User: How does a small protein grip a surface where nonpolar patches lie among many charged side chains, and a strand offers backbone hydrogen bonds that water can also make? My target is a bacterial NMD3 family protein, and my binder is a 64-residue minibinder.

Target: MNGDTGKNHSRLDKMIQEHRNDPYFMRAKYSQPAVCRECGVVFDGGIFQWMKNPPEEAELMTCPACSRIKEDYTGGMITLEGDFLQEHWEDIRNLIENVEKREVARRPLERIMEIRKEDDGSVIIRTTYEHLARGIADAIHRAHKGDLDIKYPSEDKYVLAHWRRDR

Starting binder: NPNPNRIFNRKKDGPLAYIEMVAEMMTREERIQYYQNLIRLAKKIGDKEMARKVEELYRRFLAQ

Co-folded model of the target and the binder:
């Protein structure tokens, strides 16, 4: 929390406080403005945001999302199963990718880390943070119904979603 | 490191994937400025690896 004393009474301090539960944010102790050397996201004004013109005075950093990806640290996991999944995979995959595109534009740290097909035909999706995983799972359920189960198995802000549809 | 069951893995696509994804939301003139600004920032700070990576993206973009 070094260098944060002058910001306790602003909207920016509130946004920084919302990141306090993210170990990747707290570990890095980001300066402002800063630009991620991996993905180009800007940390300025207390938020991570995409900028067409990154600040010339920015320092370089590795943002919390890129750090999670490098260290394989997952915030959400979705398991998709069932015969309907197999028959409609392209539609479901397009929906998943569209949800990420929409969410990453306004929540730059919310990223899909991996989409993997298992030997039994199920699909595993891993995300950097829990919000995107819930958003993907909810979008699939709204569009295609089926059975959705969501669990928060620990206090670490981690979500497990399981969706199944056979028919 | 291909896994035949792996559909997609951001770890391999790293910074190239996201810088390109963001640039696709811009006009061509904005993309040119965006790449040039990132390259200038990386060089000003002395981050040779970032400069090299973004220069490669920029060269690929200009070749289109």
């Amino acid at each position: 929390m070094n260098g944060d004393t002058g910001k306790n009474h602003s909207r920016l301090d509130k946004m920084i406080q919302e990141h306090r539960n993210d170990p990747y944010f707290m570990r890095a102790k980001y300066s402002q403005p800063a630009v991620c050397r991996e993905c180009g996201v800007v940390f300025d004004g207390g938020i991570f945001q995409w900028m067409k013109n990154p600040p010339e005075e920015a320092e370089l950093m590795t943002c919390p999302a890129c750090s999670r990806i490098k260290e394989d640290y997952t915030g959400g996991m979705i398991t998709l199963e069932g015969d309907f999944l197999q028959e409609h995979w392209e539609d479901i995959r397009n929906l998943i990718e569209n949800v990420e595109k929409r969410e990453v534009a306004r929540r730059p740290l919310e990223r899909i880390m991996e989409i993997r097909k298992e030997d039994d035909g199920s699909v595993i999706i891993r995300t950097t943070y829990e919000h995107l995983a819930r958003g993907i799972a909810d979008a699939i359920h709204r569009a295609h119904k089926g059975d959705l189960d969501i669990k928060y198995p620990s206090e670490d802000k981690y979500v497990l979603a399981h969706w199944r549809r056979d028919r | 490191n291909p896994n035949p069951n792996r559909i997609f893995n951001r770890k391999k696509d790293g910074p190239l994937a996201y810088i390109e994804m963001v640039a696709e939301m811009m006009t061509r003139e904005e993309r040119i400025q965006y790449y040039q600004n990132l390259i200038r920032l990386a060089k000003k700070i002395g981050d040779k690896e970032m400069a090299r990576k973004v220069e490669e993206l920029y060269r690929r973009f200009l070749a289109q």

Reply: It has to repay the cost of displacing water, by fitting nonpolar surfaces together and giving buried polar groups partners. All structures and outcomes here are computed, not measured.

User: The first trial is R6Y+K11F+E30W. Binder R6 and E30 form salt bridges with target E114 and K52, and binder K11 hydrogen-bonds to the target's K70 backbone. How would engagement change?

Reply: Predicted engagement weakens greatly. No reliable pose emerges, so the new contacts are unknown. Trading three charged partners for aromatic rings may cost too many polar interactions. The start is kept.

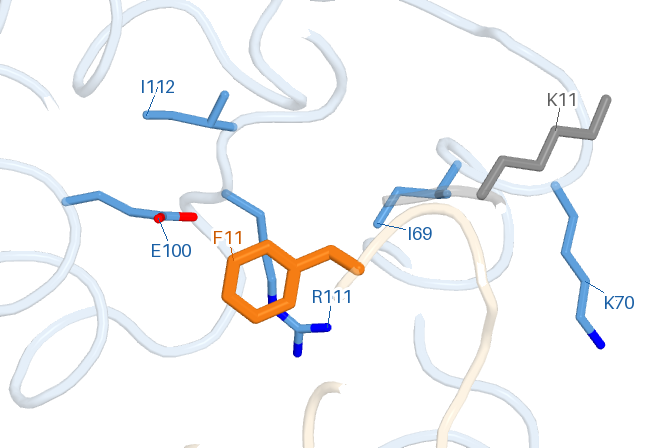
K11F, with the variant laid onto the earlier pose, shows the old side chain in gray, the new in orange, and target residues including K70 and E100 in blue. Only one of the repeated predictions is pictured each time, with dashes for its possible hydrogen bonds; the text goes by what most predictions agree on, which may be fewer bonds.

User: Rank F8E+P15V+E30H against the start. The binder's strand residue F8 rests on target I112 and I115, its P15 on target E38, and its E30 pairs with target K52.

Reply: The start is predicted to bind far more strongly, and the variant cannot be placed with confidence. A carboxylate beside two isoleucines is plausibly costly, though the other replacements may contribute.

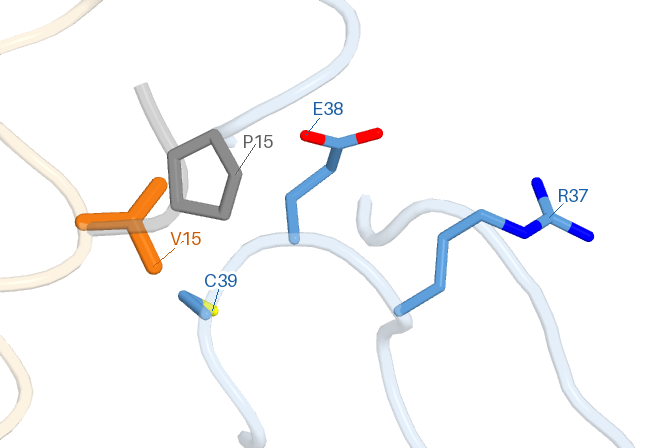
P15V is shown beside target R37, E38 and C39.

User: What happens to affinity with N5R+Y34A+N37E? Binder loop residue N5 hydrogen-bonds to target K117 and D119. In the binder's second helix, Y34 lies against target K52 and N37 hydrogen-bonds to target N53.

Reply: Predicted affinity falls, so the start stays. Without a trustworthy pose, lost packing from the tyrosine ring is only one possible cause.

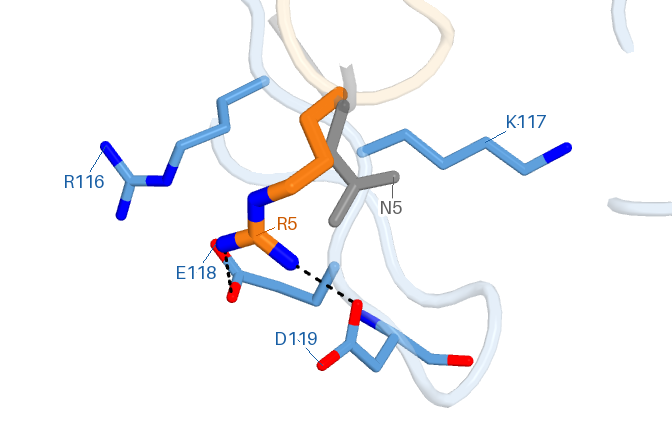
N5R is shown near target K117 and D119.

User: How would F8I alone change the interaction? Besides touching target I112 and I115, F8 pairs its backbone with that of I115.

Reply: It would strengthen the predicted interaction greatly, making this the best design so far. I8 keeps the backbone bond and packing with target I115, while binder I7 stops packing there. Isoleucine generally suits strands, but these contacts do not explain so large a gain.

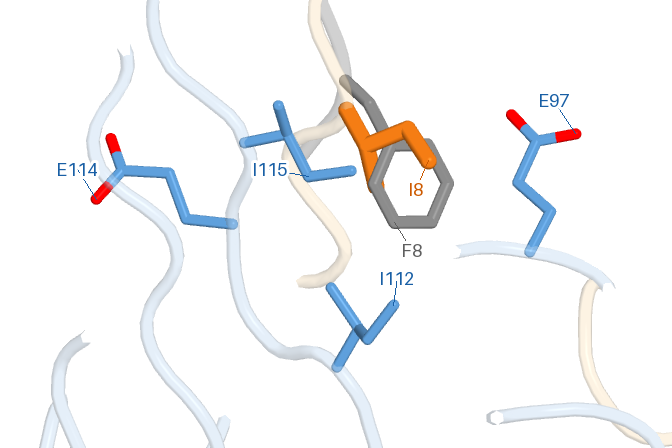
F8I is shown with target I112, E114 and I115.

User: Next is I7S+Y18I. Binder I7 now touches target R116. Y18, in the first helix, touches target E100, V104 and R111, and hydrogen-bonds to E100 and the I112 backbone. Is binding poorer, as a colleague supposes?

Reply: No, it is predicted to be stronger, and both replacements carry forward. S7 only grazes the target, while I18 settles against target C39, W50 and R111. A compact nonpolar side chain may suit that patch, although the two effects are not separated.

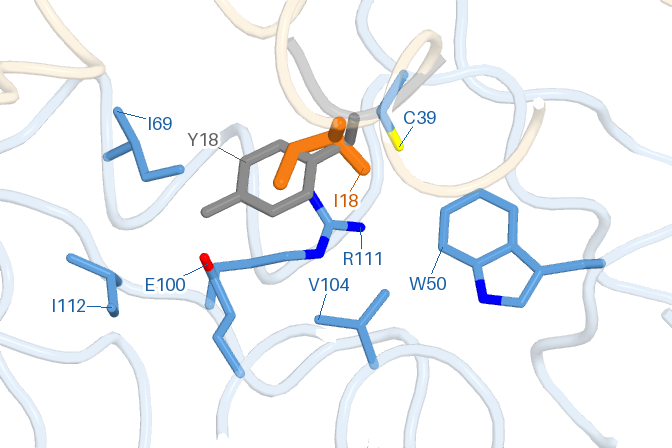
Y18I is shown among target C39, W50, E100 and R111.

User: Would you expect R6W+E30W+L41F to destabilise the complex? Binder R6 has a backbone hydrogen bond with target R93, E30 pairs with target K52, and second-helix L41 covers target V35 and L60.

Reply: Yes, the modelled complex is less stable, so all three are dropped. W6 meets target W89, R93 and I115, W30 meets target M51 and K52, and F41 keeps leucine's partners. The added bulk may not repay the lost salt bridge and hydrogen bonds.

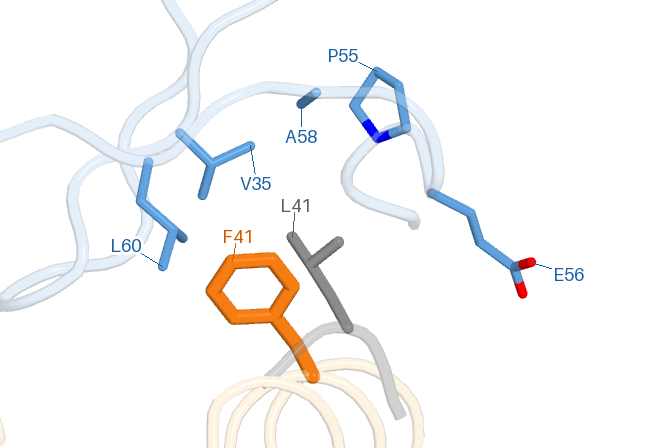
L41F is shown beside target V35 and L60.

User: P15, in the binder's first helix, sits against target E38, C39 and C66. How would P15G change engagement?

Reply: It strengthens predicted engagement and is kept. G15 hardly reaches those residues, and some contacts elsewhere disappear, so the contacts offer no clear explanation. Removing the rigid ring might let the helix settle more comfortably.

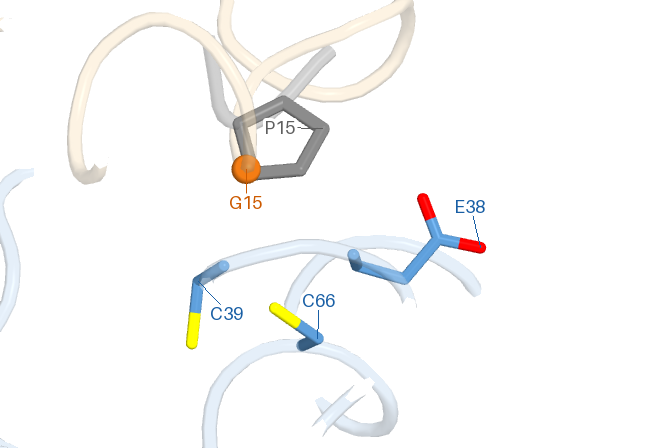
P15G is shown with target E38, C39 and C66.

User: Rank N9E+I18V against the best design so far. Binder strand residue N9 skims target M113 and E114, and I18 rests on target C39, W50 and R111.

Reply: The best design so far binds more strongly in the prediction and stays. V18 keeps the same partners, E9 skims target I115, and binder P4 loses its hold on target W89, E90 and R93. Valine may fill the patch less well, or the new charge may be unwelcome near target E114.

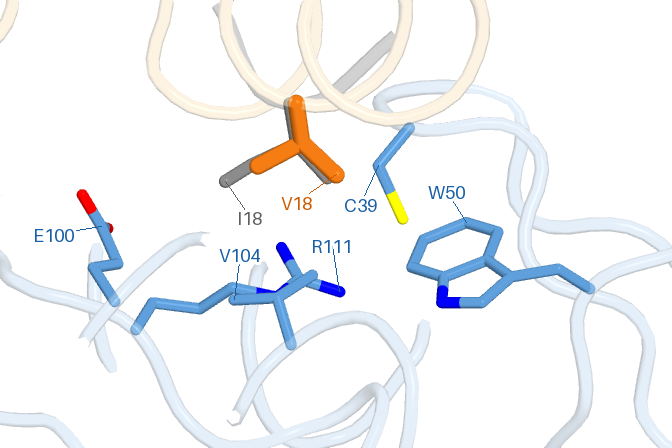
I18V is shown against target C39, W50 and R111.

User: What happens to affinity with Y34I+M50Q? Binder Y34 lies on target K52 and P54, and M50, in the third helix, on target R37 and L60.

Reply: Computed affinity falls sharply, and neither is kept. I34 reaches only target K52, and Q50 swaps its packing for a hydrogen bond to the target's R37 backbone. Binder D47 also loses its salt bridge to R37. Reduced nonpolar coverage at either position could be responsible.

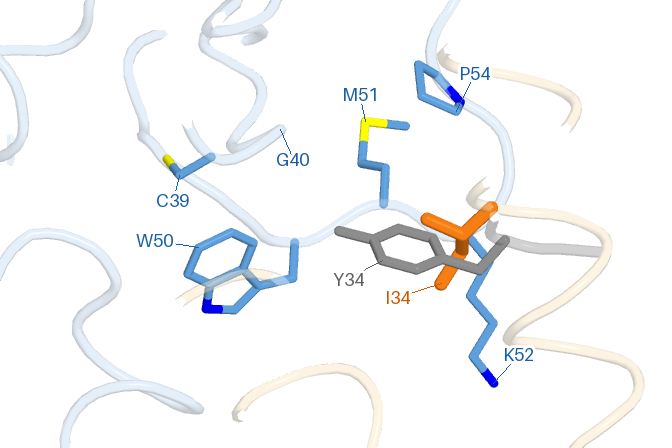
Y34I is shown near target W50, K52 and P54.

User: How would I19Y+L41V change the interaction? Binder I19, in the first helix, touches target C39, and L41 touches target V35 and L60.

Reply: It would weaken the modelled interaction, so the pair is set aside. Y19 spreads over target E38, C39 and G40 and hydrogen-bonds to the R37 backbone, while V41 touches target P54 instead. Valine may be too short for leucine's site, or tyrosine may shift the helices.

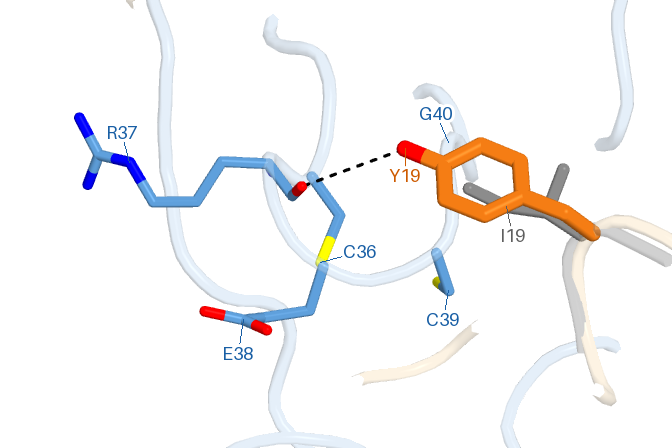
I19Y is shown along target R37, E38, C39 and G40.

User: Next is I8N+M26W. Binder I8 now contacts target R93 and I115, with a backbone bond to the latter, and loop residue M26 leans on target K52. Is binding poorer, as a colleague supposes?

Reply: Yes, the prediction agrees, and neither carries forward. N8 hydrogen-bonds to target W89 and touches K117, losing the I115 pairing, while W26 lies over target W50, M51 and K52. A polar residue may dislodge the strand, though the tryptophan could share the blame.

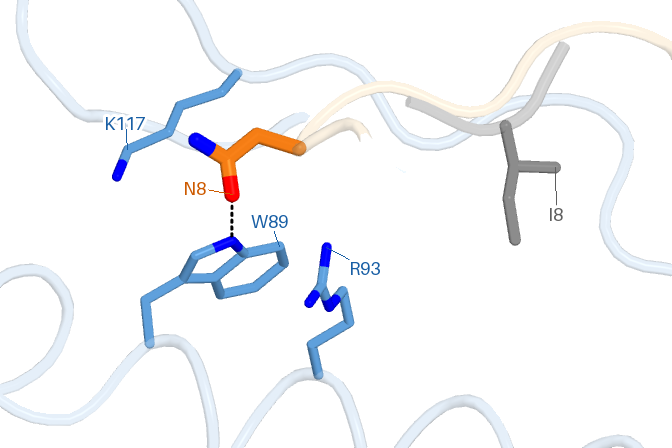
I8N is shown with target W89, R93 and K117, with the old binder laid onto the new pose.

User: Would L16Y+E24F destabilise the complex? In the binder's first helix, L16 brushes target E38 and E24 forms a salt bridge with target K101.

Reply: No, predicted stability stays about the same, and the design is left as it is. Y16 still only brushes target E38, and F24 finds no lasting partner. That salt bridge seems dispensable, perhaps because water competes for it.

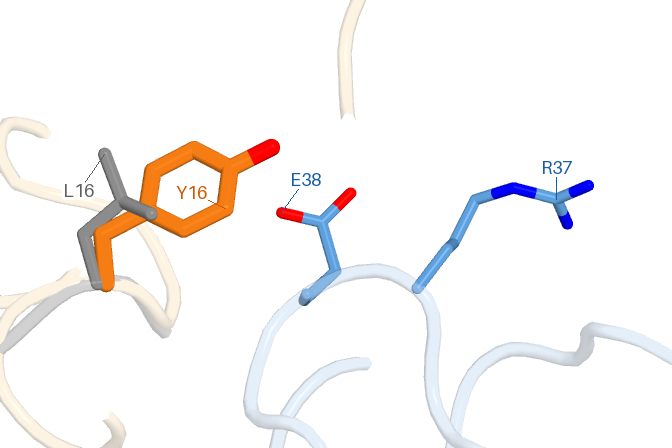
L16Y is shown near target R37 and E38.

User: How would N1Y+I8M change engagement? The binder's terminal N1 touches target R93, and I8 touches target R93 and I115.

Reply: Predicted engagement is essentially unchanged, so neither is adopted. Y1 only skirts target N94 and E97. M8 fits against target I112 and I115 and preserves the backbone bond, suggesting that another nonpolar side chain can serve here.

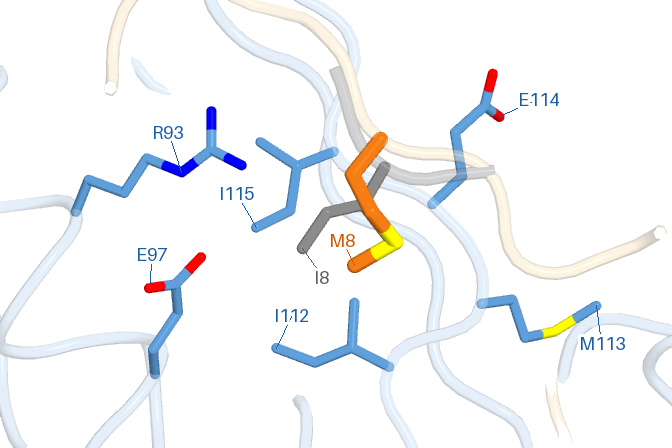
I8M is shown with target R93, I112 and I115.

User: Rank I8F against the best design so far. It puts phenylalanine back where isoleucine meets target R93 and I115.

Reply: They look equivalent in the prediction, and I8 stays. F8 contacts target R93, I112 and I115 with the backbone pairing intact. Isoleucine's large earlier advantage therefore seems to depend on the surrounding binder, which now differs at positions 7, 15 and 18.

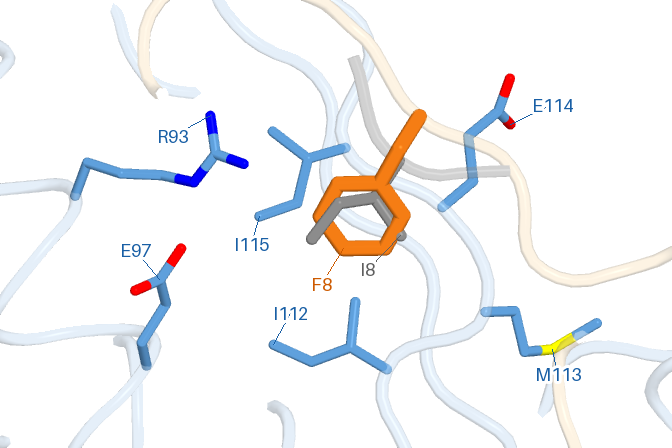
I8F is shown beside target R93, I112 and I115.

User: What happens to affinity with S7I+N37A+I45A? Binder S7 grazes target I115 and R116. On the second helix, N37 hydrogen-bonds to target N53, and I45 touches target E59 and L60.

Reply: Predicted affinity rises, and all three carry forward. I7 nestles against target W89 and I115 and bonds to the I115 backbone, A37 meets target P54, and A45 retains target L60. Firmer strand pairing or a closer-fitting helix could explain it. Since I7S is also part of an improved variant, I7 cannot simply take the credit.

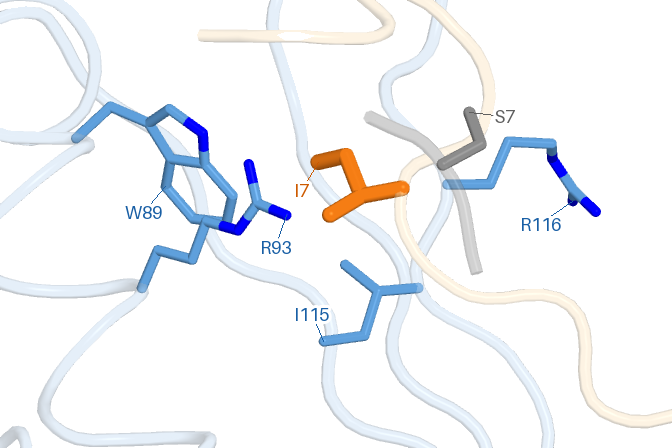
S7I is shown with target W89, I115 and R116.

User: How would N5D+K44R change the interaction? Binder N5 pairs backbones with target K117, and second-helix K44 hydrogen-bonds to the target's E56 backbone.

Reply: It likely wouldn't change the computed interaction, and neither is retained. D5 keeps the backbone bond but sits near the like charge of target D119, while R44 scarcely reaches target E56 and E57. These side chains may contribute little.

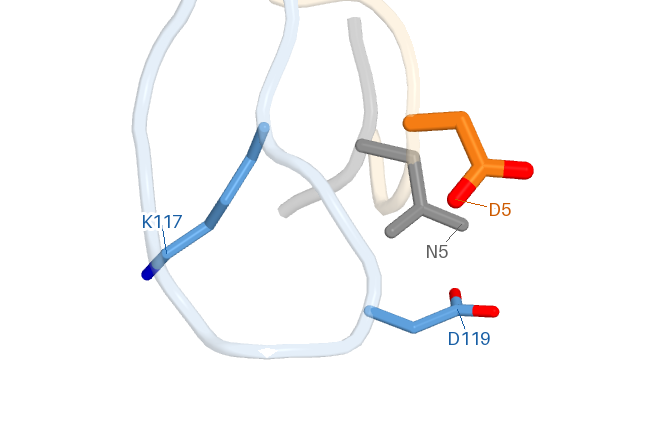
N5D is shown beside target K117 and D119.

User: Next is Q33T, at a second-helix position that hardly touches target N53. Is binding poorer, as a colleague supposes?

Reply: No, predicted binding is comparable, and Q33 remains. T33 does rest against target N53, but this small contact apparently adds little.

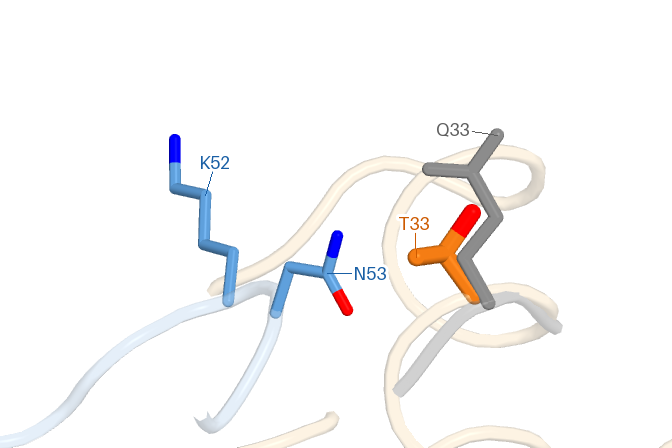
Q33T is shown near target K52 and N53.

User: Would you expect L38F to destabilise the complex? Binder L38, on the same helix, lies just within reach of target V35, G40 and P54.

Reply: No, modelled stability holds about level, so L38 stays. F38 presses on all three, and binder R40 gains a salt bridge with target E56. The contacts do not explain why this brings no benefit.

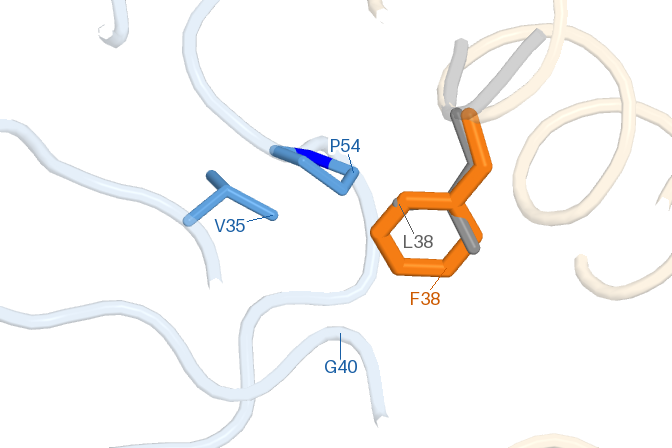
L38F is shown with target V35, G40 and P54.

User: Which design is best overall, and what does this target want from a binder?

Reply: The best carries F8I+P15G+Y18I+N37A+I45A, with position 7 back at isoleucine. It is predicted to bind far better than the start, through a confidently modelled interface.

Final binder: NPNPNRIINRKKDGGLAIIEMVAEMMTREERIQYYQALIRLAKKAGDKEMARKVEELYRRFLAQ

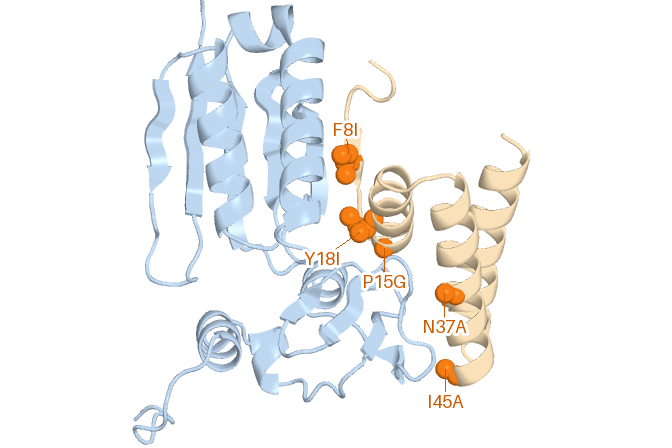
The final complex shows the target in pale blue and the binder in pale orange, with side chains that differ from the start as orange spheres.

The predictions favor a binder strand paired with the target's backbone around I115, with a nonpolar side chain at binder position 8. Isoleucine, methionine and phenylalanine all serve in the later designs. Nearby, binder I7 covers target W89, and binder R10, never replaced, bonds to target E100, I112 and M113.

On the binder's first helix, they favor glycine over proline at 15, and isoleucines at 18 and 19 facing the target's patch around C39 and W50. Further along the binder, the favored combination has Y34 over target K52 and P54, L41 on target V35, M50 on target R37 and L60, and small alanines at 37 and 45. Binder E30 and D47 supply negative partners for target K52 and R37.

The predictions disfavor variants with a polar residue at binder position 8, smaller side chains in place of I18, Y34 or L41, glutamine at 50, or aromatic rings replacing the charges at 6 and 30. Each of those warnings comes from combined replacements, so the individual costs remain uncertain. Extra bulk and extra contacts alone do not reliably improve predicted binding.